Client: My target is a helix-turn-helix domain-containing protein from an unclassified Polaromonas: MSTLWVYQRIGMQHRKKAENFETLGKRLGQVIAKQRKARGLTQDDLAGLVEVDPVTVSRFERGTSVPSLQRLFVVAQALEVSVGELLAETSPLPGDSAPRLATLLKGLRTTDQQLLMDIAELLQKR

The starting nanobody, numbered sequentially along its chain, is: QVQLVETGGGLVQPGGSLRLSCTASGFTLSERNTTWYRQAPGKQRELVAVIFRIGGSTNYTDSVRGRFTISRDNTKNMVYLQMNSLKPEDTAVYYCNVRPNKSWGQGTQVTVSS

A model of the two together, with the target as the first chain:
Amino acid sequence: MSTLWVYQRIGMQHRKKAENFETLGKRLGQVIAKQRKARGLTQDDLAGLVEVDPVTVSRFERGTSVPSLQRLFVVAQALEVSVGELLAETSPLPGDSAPRLATLLKGLRTTDQQLLMDIAELLQKR
Amino acid sequence: QVQLVETGGGLVQPGGSLRLSCTASGFTLSERNTTWYRQAPGKQRELVAVIFRIGGSTNYTDSVRGRFTISRDNTKNMVYLQMNSLKPEDTAVYYCNVRPNKSWGQGTQVTVSS
Repeated sequence: MSTLWVYQRIGMQHRKKAENFETLGKRLGQVIAKQRKARGLTQDDLAGLVEVDPVTVSRFERGTSVPSLQRLFVVAQALEVSVGELLAETSPLPGDSAPRLATLLKGLRTTDQQLLMDIAELLQKR
Repeated sequence: QVQLVETGGGLVQPGGSLRLSCTASGFTLSERNTTWYRQAPGKQRELVAVIFRIGGSTNYTDSVRGRFTISRDNTKNMVYLQMNSLKPEDTAVYYCNVRPNKSWGQGTQVTVSS
């Protein structure tokens, strides 16, 4: 079985799910709301920081409007996180373990991270 | 314990200038977004300016854009609000704030009158 066939199938699954605008927008909006609340900001506060109307922030957080890339950068600045952090939590692949595992690893000590990597390598050889 | 103290307010004529200072103890201001808010009598507190932690860029409410400048001095752990071309509608108590601090200090009074 060719490795090209496997890559094509994985790409098709990823493309299908990533192309659902409403699902992606809702996930991004949930991440924005979570980070906003963690910073103690109201929607009005965030709107002022990003230079949009407060109703626009509500639409971003509900996923009925998706911020442009430029707007997302300002949102990330206002929330004191990187764009990468926002997007990592927004991951488009339901059931994909890689983004979730990366998040869990960030909370572990270096020795525990290495242990998990060693276990993964052993399991690969089985 | 995180504390923020505002200073530099006063009475000034229209067209005048003031520089407000925000000092912090218990943390480093460059590690947080720092915002200036103001509250005029009988009005809600409103955002005036922000200096962002990441990148150090700034933003302003429309009514002060071009007249006010927010800046940060990391060596003194201070944030400033330079207010030029002051107008009577700028009269308010000015507060600096970082998040997620929900406590407001006493602020500093700015009065612009002829």

How does it sit?

Consultant: It has no convincing placement on the target. All structures and binding outcomes here are computed, and none is measured.

Client: The first trial is N59I in CDR2, where Asn59 has no reliable contacts. Should I worry?

Consultant: Yes, predicted binding worsens. The binder remains unplaced, so contacts offer no explanation.

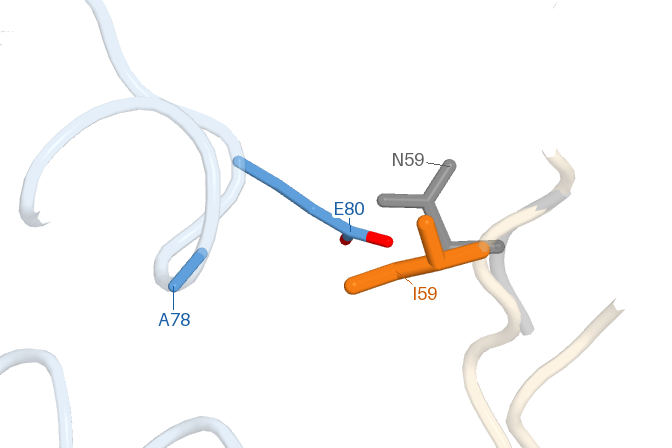
N59I near target Ala78 and Glu80, with the old binder overlaid on the new pose: old side chain gray, new orange, target blue. The close-ups each come from a single predicted structure, whose polar contacts are dashed; the text counts only contacts that most of the models share.

Client: True or false: R99D, at a CDR3 arginine with no established partner, changes little.

Consultant: False; predicted binding improves greatly, making this the running best. Asp99 only grazes target Arg39, so the benefit may come from removing a positive charge near that arginine.

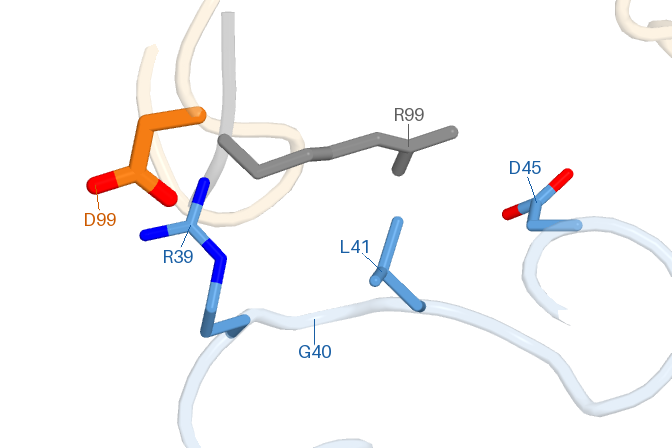
R99D with target Arg39, Gly40, Leu41 and Asp45.

Client: Binder Asn59 now hydrogen-bonds to target Leu49's backbone and rests against Glu51, while binder Asn101 bonds to target Ala38's backbone. Would N59P with N101S hold more firmly?

Consultant: Yes, in the prediction, and both carry forward. Pro59 lies against Leu49 and Glu51, though binder Tyr60 loses a backbone bond to Glu51. Ser101 keeps the Ala38 bond and adds packing and a backbone-to-backbone bond with target Arg39. Neither mutation can take sole credit.

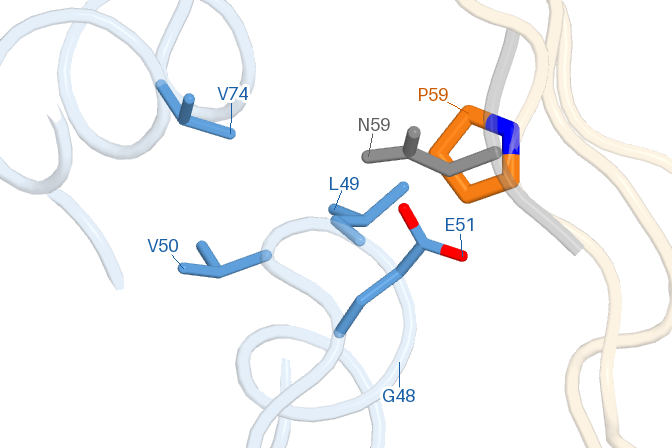
N59P with target Gly48, Leu49, Val50, Glu51 and Val74.

Client: Arg32 in CDR1 packs and forms a salt bridge with target Glu80, but sits near the positive Arg39. Is R32M a risk?

Consultant: Yes, predicted binding falls sharply, with no dependable pose. The salt bridge probably outweighs any repulsion.

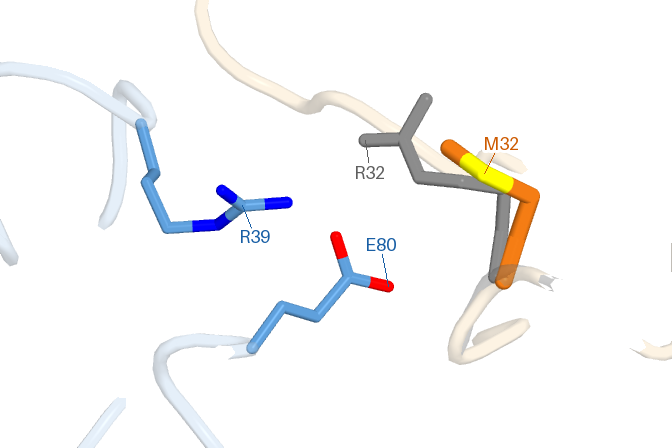
R32M, overlaid on the earlier pose, with target Arg39 and Glu80.

Client: Binder Asn33 hydrogen-bonds to the backbone of target Gln77 and Ala78, and meets Glu80 through packing and its own backbone. True or false: N33K hardly matters.

Consultant: False; modelled binding deteriorates badly and the placement becomes uncertain. A long lysine probably cannot reproduce the short amide's bonds.

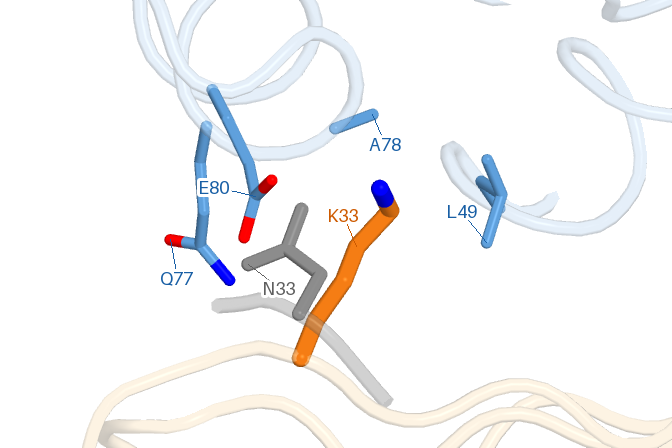
N33K with target Leu49, Gln77, Ala78 and Glu80.

Client: Binder Phe52 lies against target Leu49, Gln77 and Ala78. Would F52L grip better?

Consultant: No, the predicted grip is far weaker, with no settled pose. Leucine is also hydrophobic, but this helical patch seems to need the ring's broad surface.

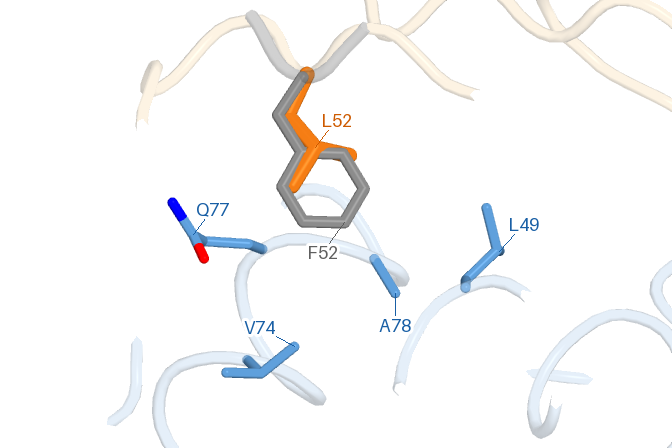
F52L, overlaid on the earlier pose, with target Leu49, Val74, Gln77 and Ala78.

Client: Binder Pro59 touches target Leu49 and Glu51. Should P59V concern me?

Consultant: Yes, binding is expected to weaken. Valine keeps only Glu51, and binder Ile54 loses its backbone bond to target Gln77. Proline's ring may both fit Leu49 and steady CDR2.

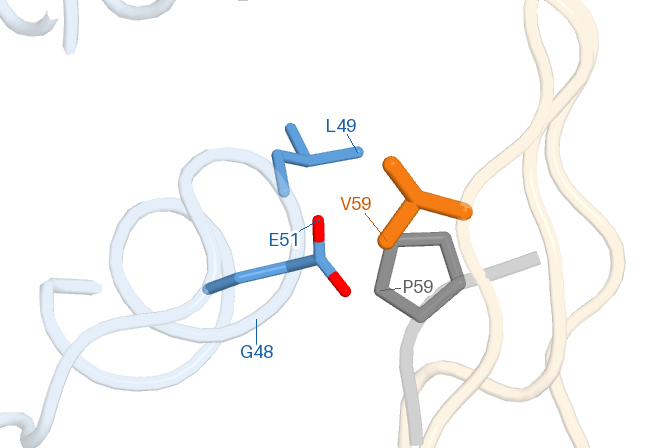
P59V with target Gly48, Leu49 and Glu51.

Client: Binder Arg53 packs against target Glu80 and bonds to its backbone. True or false: R53Y makes little difference.

Consultant: False; predicted binding drops steeply. Tyrosine still touches Glu80, but without the bond. Binder Arg32 also loses its Glu80 packing, and Asn33 its bond to target Ala78, suggesting these contacts support one another.

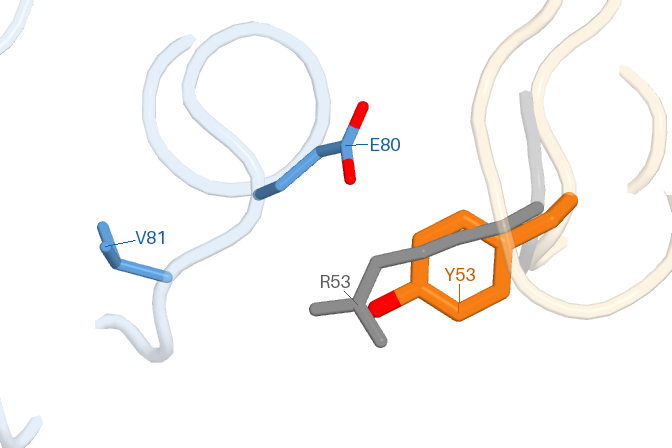
R53Y with target Glu80 and Val81.

Client: Binder Ser101 engages target Ala38 and Arg39. Would S101Q tighten the hold?

Consultant: No, the computed hold is much looser. Glutamine gives up both partners and rests on target Gly40, probably being too long to nestle against the backbone.

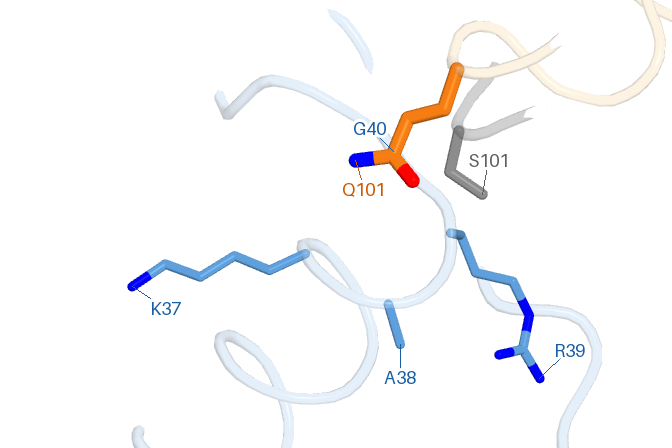
S101Q with target Lys37, Ala38, Arg39 and Gly40.

Client: Need I worry about R32Y, at the arginine paired with target Glu80?

Consultant: Yes, predicted binding is far worse and no clear pose remains. An aromatic ring apparently cannot replace the charge pair.

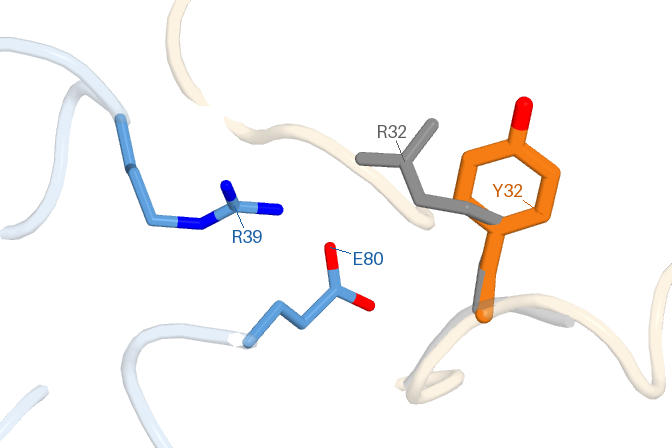
R32Y, overlaid on the earlier pose, with target Arg39 and Glu80.

Client: Binder Thr35 brushes target Leu49, and binder Val98 has no consistent contact. True or false: T35K with V98A changes little.

Consultant: False; modelled binding suffers greatly, without a trustworthy placement. Lysine might crowd Leu49, or alanine might loosen CDR3, but their effects cannot be separated.

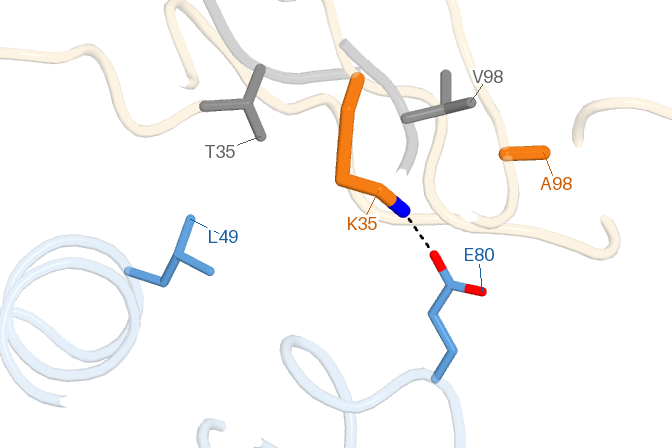
T35K and V98A with target Leu49 and Glu80.

Client: Binder Ile54's backbone bonds to target Gln77, and Ser101 holds target Ala38 and Arg39. Would I54S with S101H bind more firmly?

Consultant: No, far less firmly by prediction, and the pose is unresolved. This trial alone cannot divide the blame.

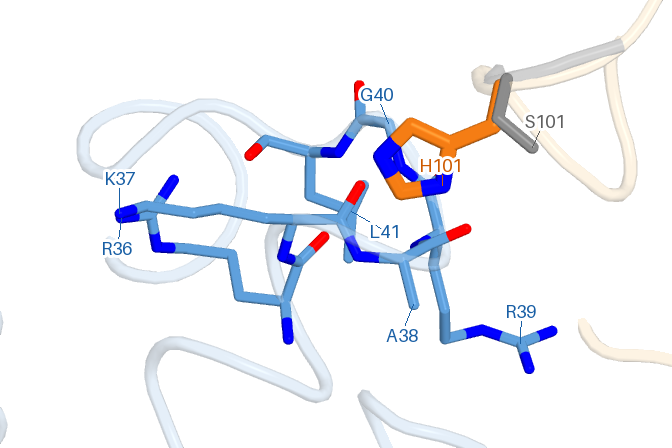
S101H, overlaid on the earlier pose, with target residues Arg36 through Leu41.

Client: Could S101A do harm, given serine's bonds to target Ala38 and Arg39?

Consultant: No, predicted binding stays about level, and the running best keeps serine. Alanine loses the Ala38 bond but retains the packing and backbone bond with Arg39, so the hydroxyl looks dispensable.

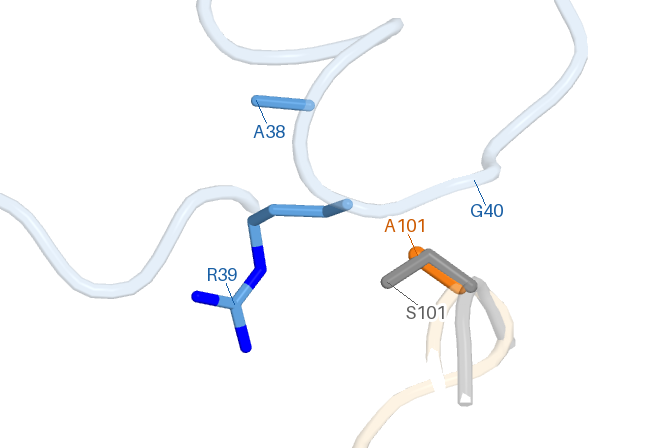
S101A with target Ala38, Arg39 and Gly40.

Client: True or false: S101H alone, at that same Ala38 and Arg39 contact, changes little.

Consultant: False; predicted binding declines. Histidine bonds to the backbone of target Lys37 and Gly40 and packs against Arg39 and Gly40, but serine's bonds are gone, probably displaced by the added bulk. The decline is milder than in the paired trial, suggesting I54S contributes there.

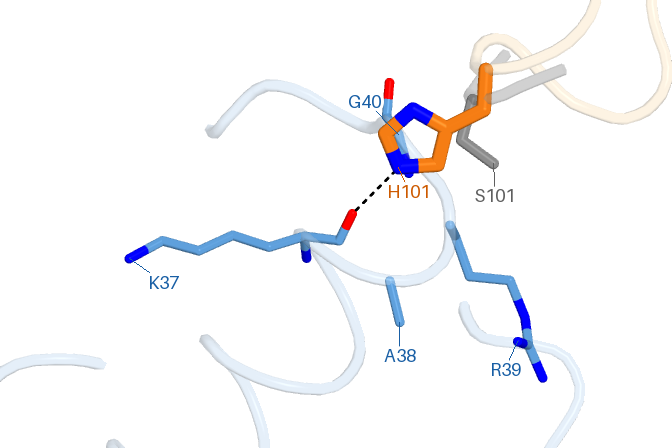
S101H with target Lys37, Ala38, Arg39 and Gly40.

Client: Binder Val50 in CDR2 packs against target Leu49. Would V50A hold more firmly?

Consultant: Yes, the predicted hold strengthens, giving a new running best. Alanine only skims Leu49, but binder Leu47 gains packing on target Asp45, and binder Arg53 forms a salt bridge with Glu80. Trimming the side chain may let the surfaces settle together.

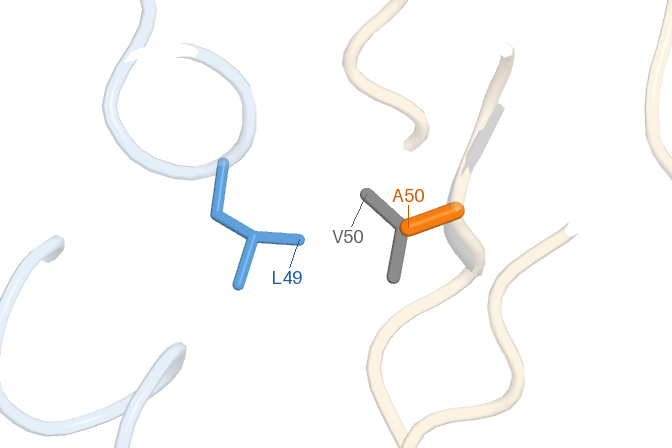
V50A with target Leu49.

Client: Should I be wary of P59Y, where proline meets target Leu49 and Glu51?

Consultant: Yes, expected binding is much poorer. Tyrosine touches target Gly48 and Leu49 but leaves Glu51. Binder Arg45 loses its salt bridge to target Asp45, while binder Leu47 and Phe52 lose packing on Gly48 and Ala78, respectively. The large ring probably shifts the whole face.

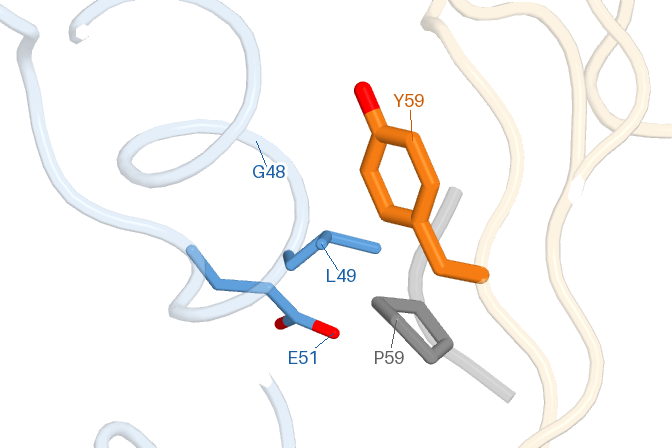
P59Y with target Gly48, Leu49 and Glu51.

Client: True or false: R32Q, at the salt bridge to target Glu80, changes little.

Consultant: False; predicted binding collapses and no reliable pose emerges. Glutamine is polar but, like methionine and tyrosine, uncharged, which points to a need for positive charge.

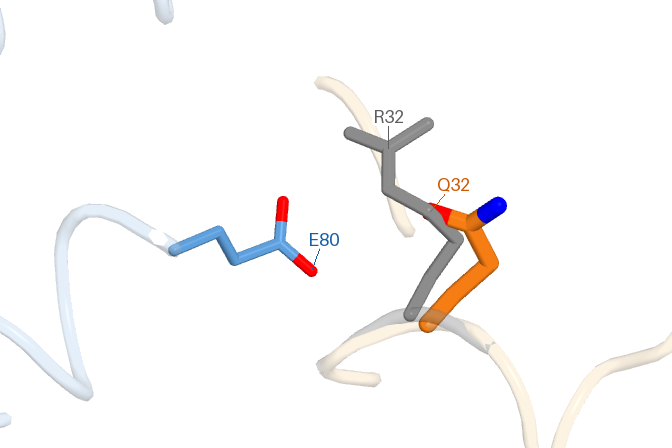
R32Q, overlaid on the earlier pose, with target Glu80.

Client: Which design is best overall?

Consultant: The one carrying V50A, N59P, R99D and N101S, with a confidently modelled interface and far better predicted binding than the start: QVQLVETGGGLVQPGGSLRLSCTASGFTLSERNTTWYRQAPGKQRELVAAIFRIGGSTPYTDSVRGRFTISRDNTKNMVYLQMNSLKPEDTAVYYCNVDPSKSWGQGTQVTVSS

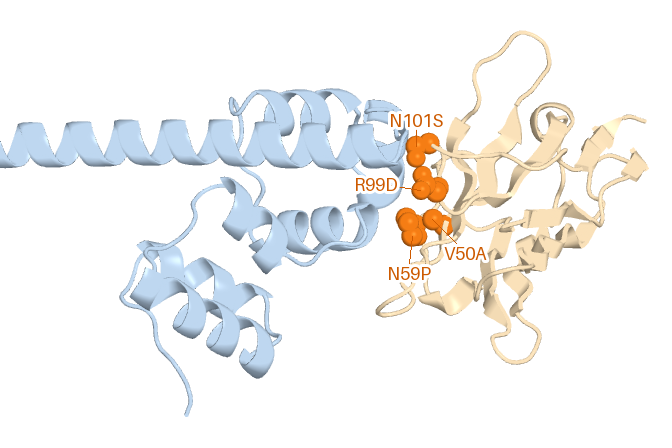
The final complex, with the target pale blue, the binder pale orange and the changed side chains as orange spheres.

Client: What does this target want from a binder?

Consultant: The predictions favor arginines at binder positions 32 and 53 around target Glu80, with Asn33 bonding to the neighboring backbone. Over the helical patch of Leu49, Gln77 and Ala78, they favor aromatic Phe52, with small Ala50 and compact Pro59 beside Leu49. Near target Arg39, they prefer aspartate to arginine at 99, and serine or alanine at 101.

Other modelled contacts are untested individually: binder Arg45 and Arg65 pair with target Asp45 and Glu51, binder Leu47 covers Asp45, Gly48 and Leu49, binder Ile54 bonds to Gln77, and binder Pro100 rests on Gly40 and Leu41.

The predictions argue against neutralizing the arginines at Glu80, lengthening Asn33, shrinking Phe52, or putting bulky side chains at 59 or 101.